The site on this Arf-GAP domain-containing protein from Pseudo-nitzschia posed a problem of mixed chemistry. Arginines, which are costly to strip of water, shared the surface with nonpolar side chains and backbone groups, and a nanobody had to accommodate them all. The structures and binding outcomes described here were computed predictions, and none was measured.

Target sequence: MMEMQCTENPATLRKVSRELEELRHQDSISRCGTHSDGMPFPRSCRKLLQSIPGNSKCVDCDNRNPDWASVTYGVLMCTVCAGRHRSYGVATSRVRSISMDSWSHSQVLTMLEGGNEQLQHFYNRHDMGKKSKFFDQRYYTKAARFYRTNMESHVAMIGRIGQWMGRAESRRVATRKIIKDKYHTRSPATSQQQHVRGVPVRC

Starting nanobody: QVQLQESGGGLVQPGGSLRLSCAASGSISSFIMLGWYRQPPGKQREWVATILSNGRIGYADSVKGRFAISRDNAKNTVYLQMNDLKPEDTAVYYCNAGKSDDSSWGQGTQVTVSS

In silico complex, binder last:
Amino acid sequence: MMEMQCTENPATLRKVSRELEELRHQDSISRCGTHSDGMPFPRSCRKLLQSIPGNSKCVDCDNRNPDWASVTYGVLMCTVCAGRHRSYGVATSRVRSISMDSWSHSQVLTMLEGGNEQLQHFYNRHDMGKKSKFFDQRYYTKAARFYRTNMESHVAMIGRIGQWMGRAESRRVATRKIIKDKYHTRSPATSQQQHVRGVPVRC
Amino acid sequence: QVQLQESGGGLVQPGGSLRLSCAASGSISSFIMLGWYRQPPGKQREWVATILSNGRIGYADSVKGRFAISRDNAKNTVYLQMNDLKPEDTAVYYCNAGKSDDSSWGQGTQVTVSS
Repeated sequence: MMEMQCTENPATLRKVSRELEELRHQDSISRCGTHSDGMPFPRSCRKLLQSIPGNSKCVDCDNRNPDWASVTYGVLMCTVCAGRHRSYGVATSRVRSISMDSWSHSQVLTMLEGGNEQLQHFYNRHDMGKKSKFFDQRYYTKAARFYRTNMESHVAMIGRIGQWMGRAESRRVATRKIIKDKYHTRSPATSQQQHVRGVPVRC
Repeated sequence: QVQLQESGGGLVQPGGSLRLSCAASGSISSFIMLGWYRQPPGKQREWVATILSNGRIGYADSVKGRFAISRDNAKNTVYLQMNDLKPEDTAVYYCNAGKSDDSSWGQGTQVTVSS
């Protein structure tokens, strides 16, 4: 049975959307003002976060009720695994406490667009699951770099579109973007056009 | 940016004890995560122990029951009490402290456990 994957009812999404917009507004004020306090992880966002598939257990060790996050991968972790992620360095994984840190709009959105099961499935597809001899090195790989780069790009795109309409809509938007980009990059195939326009662009 | 300096390392026989200290150049009272890490010879840096601002503590399985992390906010210092030391505890020990994703590392102190 798919656990909680489709729990995004309209009332919950409205509350989450309002909280996300308040974060966006507060981020704007904080960058310009003397406000020293950031915003806590919003309450409705936190409830939705806990219902995302895989998020009831630490992404790395399966300990229950994870309360730390990697905002790099959009995943939840226990305290022990958060300590390990700290040892990887901030270029590889950035950790935050759900309960003790302040949170920005993009950080909360990353958590809502990620999920423990999503990362675990990705690693399984790349032969870096818990039974693999490469498991201990999984965050130091080209695959992990691809995942975090892709996550950052995805969140930036979704954050620009306006009101967040849930994970399912985000996936539909991403799919439409991929199709649109393919049509824009489909040309009659003269490499001359790229040379004439200077720095090559690969889309 | 807070600077960290570890001390208390040295040569000790198996079964012995050492107490590591990590002195911060400024206040640690607002830090969320403070911890000890170690890099054994020829290996990657690994996590040892963490103390959180809310008082929660975590240890790597290899050191549970033998090591104890503590903090003294008045002295801006983090400690690692290491008991029943084993040759596999030989490493350069590093302190890391700060707010969650904005933290500093010390330069390390060598611990050698050898008979």

Residues are numbered sequentially along each chain, not by an antibody scheme. The starting nanobody served as the first running best.

## Design 1: Leu52, Ser100 and Asp101

With leucine 52 to phenylalanine, serine 100 to tyrosine and aspartate 101 to glycine, predicted binding came out far weaker than for the running best. Leu52 had rested against the target's Trp68 and Thr79. In CDR3, Ser100 had hydrogen-bonded to the target's Arg86 and Asp101, while the binder's own Asp101 paired with target Arg96. The variant could not be placed reliably, and no single replacement could be blamed.

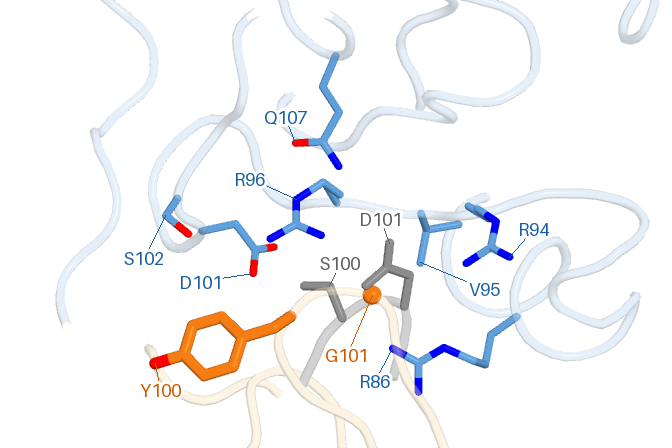
Serine 100 to tyrosine and aspartate 101 to glycine are overlaid on the earlier pose, with old side chains gray, new ones orange, and target residues including Arg86, Arg96 and Asp101 blue. Throughout, dashed lines are the polar contacts of just the one model drawn; only those that persist from model to model count as bonds in the text.

## Design 2: Thr50 and Ser100

Our model estimated that threonine 50 to asparagine with serine 100 to glutamate diminished binding. Position 50 only grazed the target in either form. Glu100 kept none of serine's contacts, and the binder's Asn96 stopped packing against target Arg86. A longer, charged side chain may have been unwelcome near the target's Asp101.

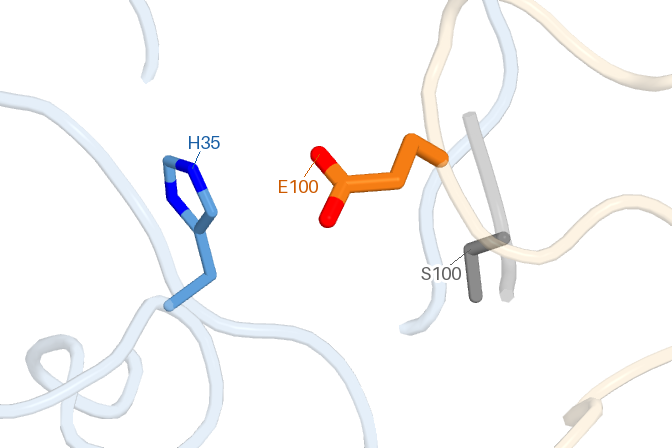
Serine 100 to glutamate is shown with target His35, the old binder superimposed on the new pose.

## Design 3: Arg56 and Asp101

Arginine 56 to tyrosine with aspartate 101 to asparagine was, by prediction, a probable wash. Position 56 exchanged a salt bridge to target Asp67 for packing against Thr79. Asn101 gave up the bridge to target Arg96, and Ser100 lost its backbone hydrogen bond to target Arg86. The tyrosine's packing may have offset these losses, but neither replacement was kept.

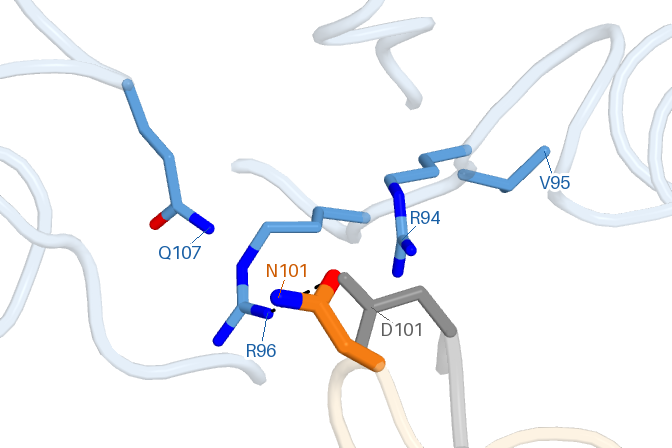
Aspartate 101 to asparagine is shown beside target Arg94, Val95, Arg96 and Gln107.

## Design 4: Ser100

The serine 100 to tryptophan variant suffered a large loss of predicted affinity. Serine had fitted among the target's Arg86, Arg96 and Asp101, whereas the variant had no dependable binding orientation. As the only replacement, it suggested that this part of CDR3 had too little room for an indole ring.

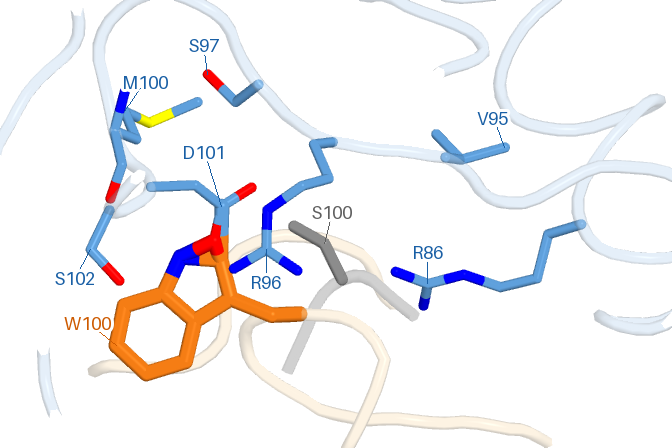
Serine 100 to tryptophan appears among target residues including Arg86, Arg96 and Asp101.

## Design 5: Met33, Asn96 and Ser100

On this prediction, methionine 33 to glutamate, asparagine 96 to valine and serine 100 to methionine made binding far weaker. Met33 had lain against target Trp68, Ala82 and Arg86, and both Asn96 and Ser100 had hydrogen-bonded to that arginine. No trustworthy arrangement emerged. A charge in a nonpolar contact, a missing amide or crowding at position 100 could each have contributed.

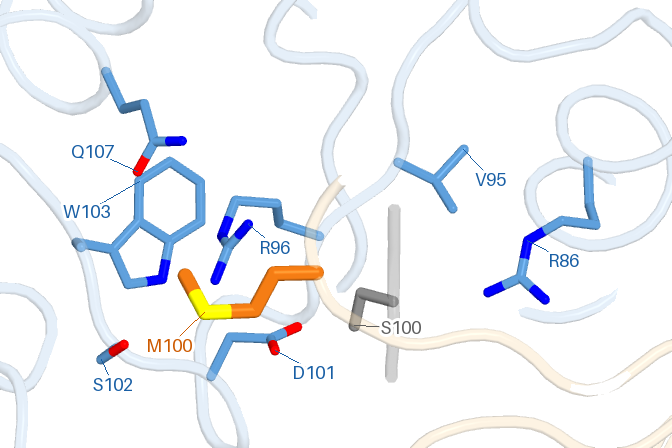
Serine 100 to methionine is overlaid on the earlier pose, near target Arg86, Arg96 and Asp101.

## Design 6: Asp101

The aspartate 101 to methionine replacement compromised modelled affinity. Methionine preserved the packing against target Arg94 but could not form the salt bridge with Arg96. This isolated change implied that the charge pair was useful, although design 3 had absorbed its loss in another setting.

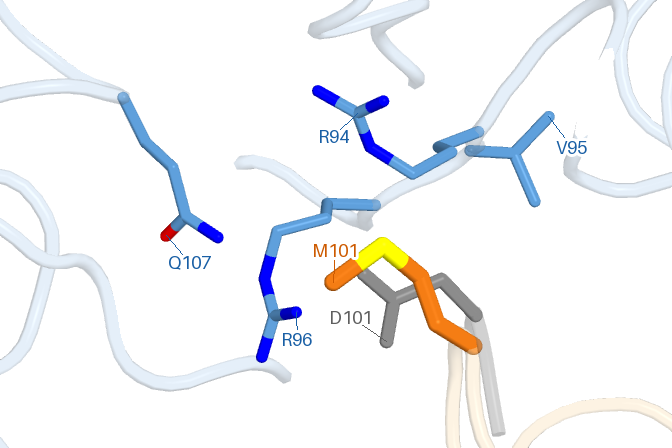
Aspartate 101 to methionine is shown with target Arg94, Val95, Arg96 and Gln107.

## Design 7: Gly58

With glycine 58 to alanine, computed binding came out far stronger than for the running best. Glycine had made no lasting contact, and the new methyl group only brushed target Thr79 and Val80. So light a touch hardly explained the gain; alanine may also have steadied CDR2 by restricting its backbone. This design became the running best.

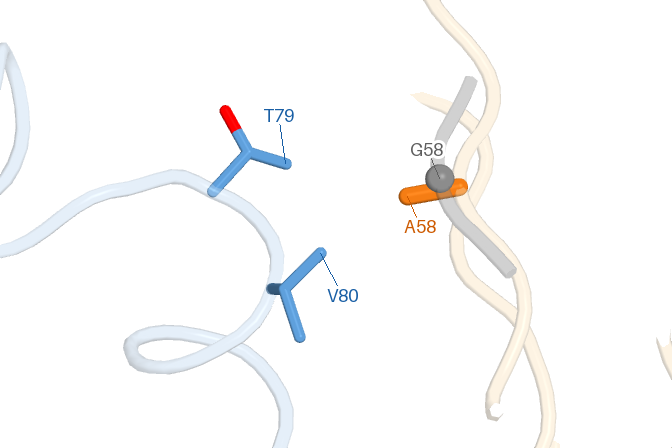
Glycine 58 to alanine is shown beside target Thr79 and Val80.

## Design 8: Asn96

Our model estimated that asparagine 96 to leucine greatly diminished binding. Leucine still lay against target Arg86 but could not hydrogen-bond to it. Packing also loosened between binder Met33, Tyr37 and Trp47 and target Ala82, Arg86 and Arg84, respectively, although Tyr37 gained contact with Gly83. Arg86 apparently preferred a polar partner here to a hydrocarbon of similar size.

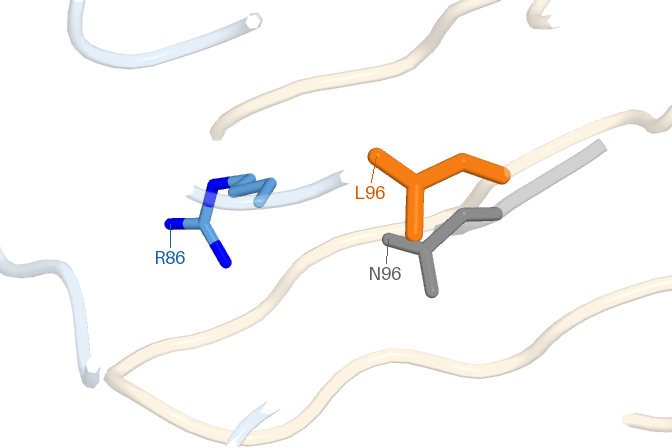
Asparagine 96 to leucine is shown with target Arg86.

## Design 9: Asp101

Aspartate 101 to tyrosine was a probable impairment of predicted binding. Tyrosine leaned on target Arg94 and Arg96, but the salt bridge to Arg96 disappeared, along with a backbone hydrogen bond to target Val95 present in the running best. As with methionine, packing seemed a poor substitute for charge pairing.

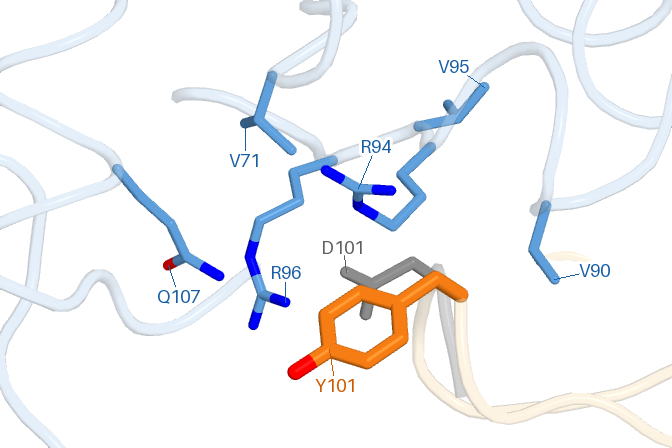
Aspartate 101 to tyrosine appears among target residues including Arg94, Val95 and Arg96.

## Design 10: Ile32, Asn54 and Ala58

The variant combining isoleucine 32 to phenylalanine, asparagine 54 to isoleucine and alanine 58 to threonine lost predicted affinity. Phe32 stayed against target Met100 and Asp101 but left Trp68, and position 54 lost its hold on Met100. Thr58 packed against target Val80, while binder Met33 and Tyr37 gained hydrogen bonds. Poorer coverage of the target's Trp68 and Met100 may have outweighed these additions.

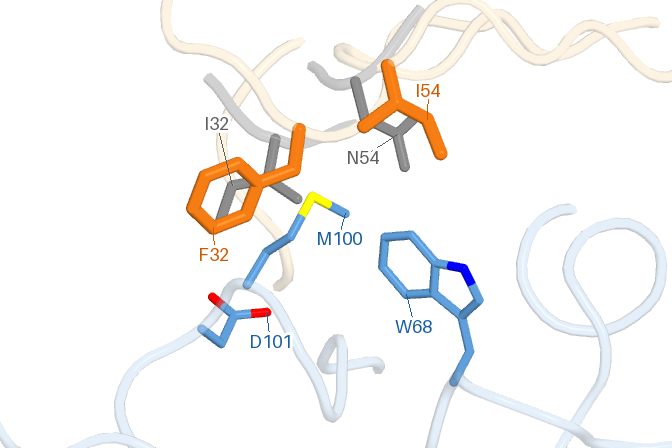
Isoleucine 32 to phenylalanine and asparagine 54 to isoleucine are shown with target Trp68, Met100 and Asp101.

## Design 11: Phe31 and Ser100

On this prediction, phenylalanine 31 to tyrosine with serine 100 to glycine made binding stronger. Neither aromatic residue at position 31 engaged the target consistently. Serine had hydrogen-bonded to target Arg86 and Asp101, whereas glycine bonded only to Asp101, through its own backbone. A close approach by the loop would fit the poor showing of larger residues here, though glycine's contribution was not isolated. Both replacements were carried forward.

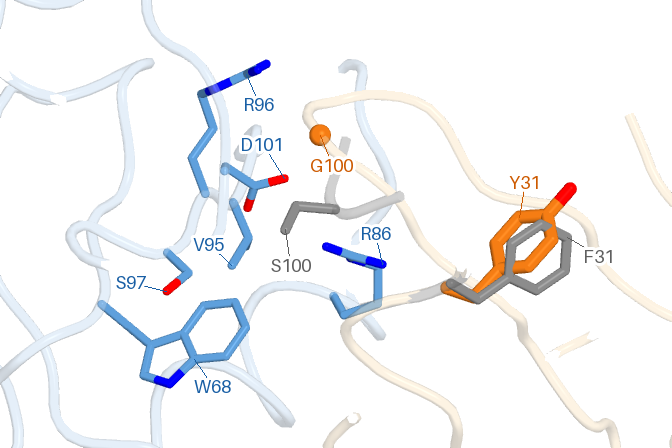
Serine 100 to glycine and phenylalanine 31 to tyrosine appear with target residues including Trp68, Arg86 and Asp101.

## Design 12: Thr50 and Asp101

Threonine 50 to tyrosine with aspartate 101 to glutamate severely compromised computed affinity. Locally, contacts grew: Tyr50 settled against target Thr79, and Glu101 formed salt bridges with both target Arg94 and Arg96. Elsewhere, binder Met33 and Trp47 lost their packing against target Ala82 and Arg84, and binder Arg45 lost its hydrogen bond to the backbone of target Ser87. The larger side chains may have levered the nanobody away from that helix.

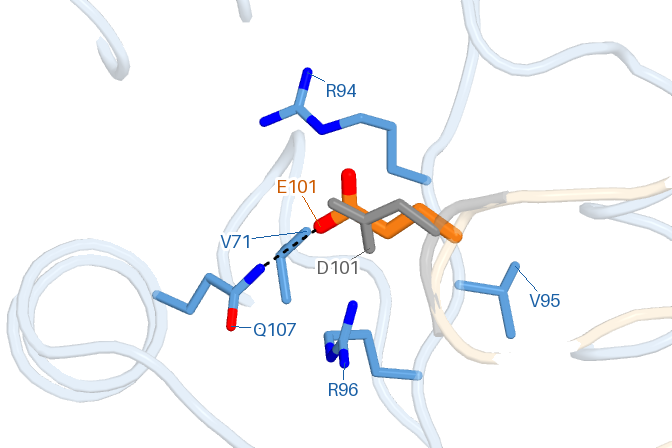
Aspartate 101 to glutamate is shown near target Arg94, Arg96 and Gln107.

## Design 13: Met33, Ser53 and Asp101

With methionine 33 to tyrosine, serine 53 to valine and aspartate 101 to histidine, modelled binding came out far weaker than for the running best. Tyr33 retained target Arg86 but lost Trp68 and Ala82. His101 surrendered the salt bridge to target Arg96 and a hydrogen bond to Gln107. Position 53 still skimmed target Met100, but binder Asn54 and Asn96 lost packing. Any of these losses could have mattered.

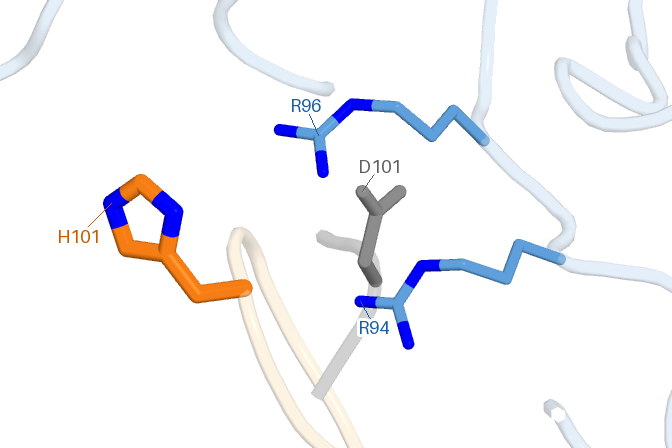
Aspartate 101 to histidine is shown with target Arg94 and Arg96, the old binder superimposed on the new pose.

## Design 14: Ser29 and Ser53

Our model estimated that serine 29 to alanine with serine 53 to glycine diminished binding. Position 29 had no stable contact before or after, and position 53 lost only a glancing one with target Met100. The contacts offered little explanation, though glycine may have loosened CDR2.

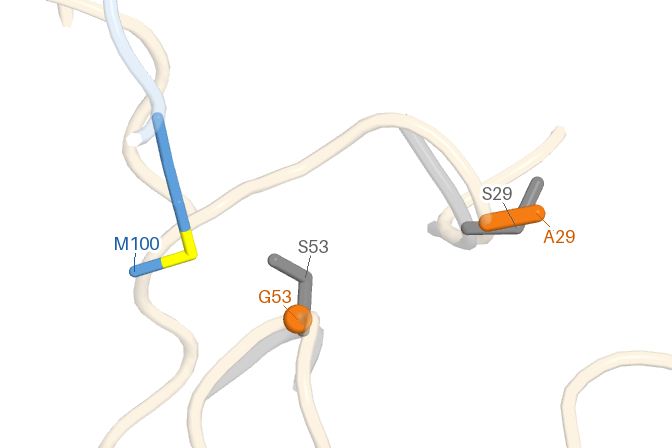
Serine 53 to glycine and serine 29 to alanine are shown with target Met100.

## Design 15: Arg56, Gly98 and Ser103

Arginine 56 to lysine, glycine 98 to alanine and serine 103 to glutamate were together a probable improvement in predicted binding. Positions 98 and 103 had scarcely reached target Arg86; now Ala98 packed against it and Glu103 formed a salt bridge with it. Lys56 kept a hydrogen bond to target Thr79 but lost the bridge to Asp67, and binder Asn96 and Asp101 shed some packing. Fuller engagement of Arg86 plausibly outweighed these losses, and all three replacements were kept.

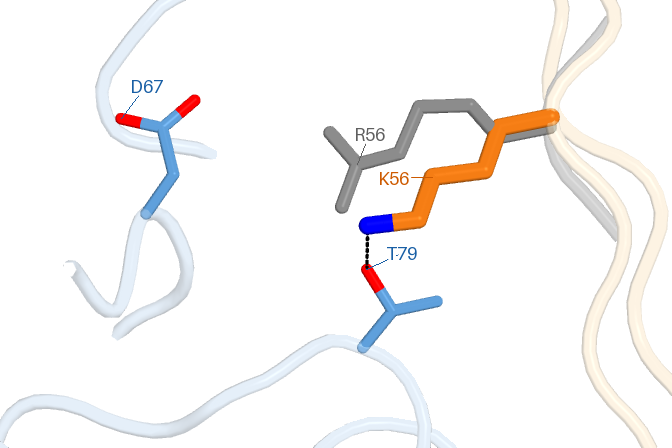
Arginine 56 to lysine is shown with target Asp67 and Thr79.

## What the site favored

Design 15 was the best overall, with far stronger predicted binding than the starting nanobody. It carried Tyr31, Lys56, Ala58, Ala98, Gly100 and Glu103.

Final nanobody: QVQLQESGGGLVQPGGSLRLSCAASGSISSYIMLGWYRQPPGKQREWVATILSNGKIAYADSVKGRFAISRDNAKNTVYLQMNDLKPEDTAVYYCNAAKGDDESWGQGTQVTVSS

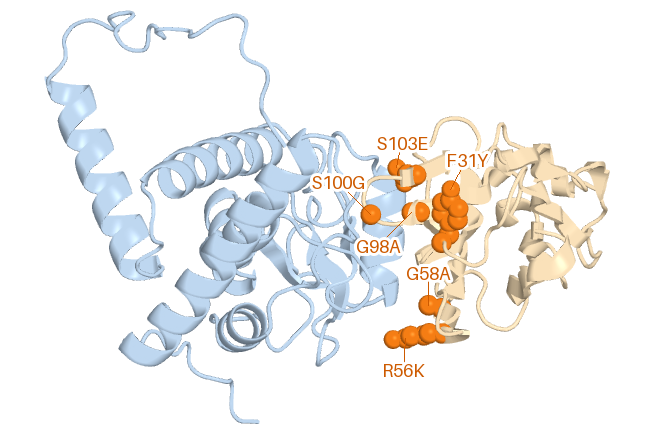
The whole final complex is shown with the target pale blue, the binder pale orange, and side chains that differ from the start as orange spheres.

The predictions favored acidic partners for two target arginines: binder Glu103 for Arg86 and binder Asp101 for Arg96. Nonpolar Ile32, Met33 and Leu52 covered the target's Trp68, while Ile32 and Asn54 met its Met100. The framework's Tyr37, Arg45 and Trp47 held the target's helical stretch from Val80 to Ser87. Small residues were favored at binder positions 58, 98 and 100, although only alanine 58 was tested alone.

The predictions disfavored larger side chains at binder position 100 and hydrophobic replacements for the binder's Asn96 or Asp101. They also argued against uncovering the target's Trp68, or adding local contacts at the expense of the fit along its helix.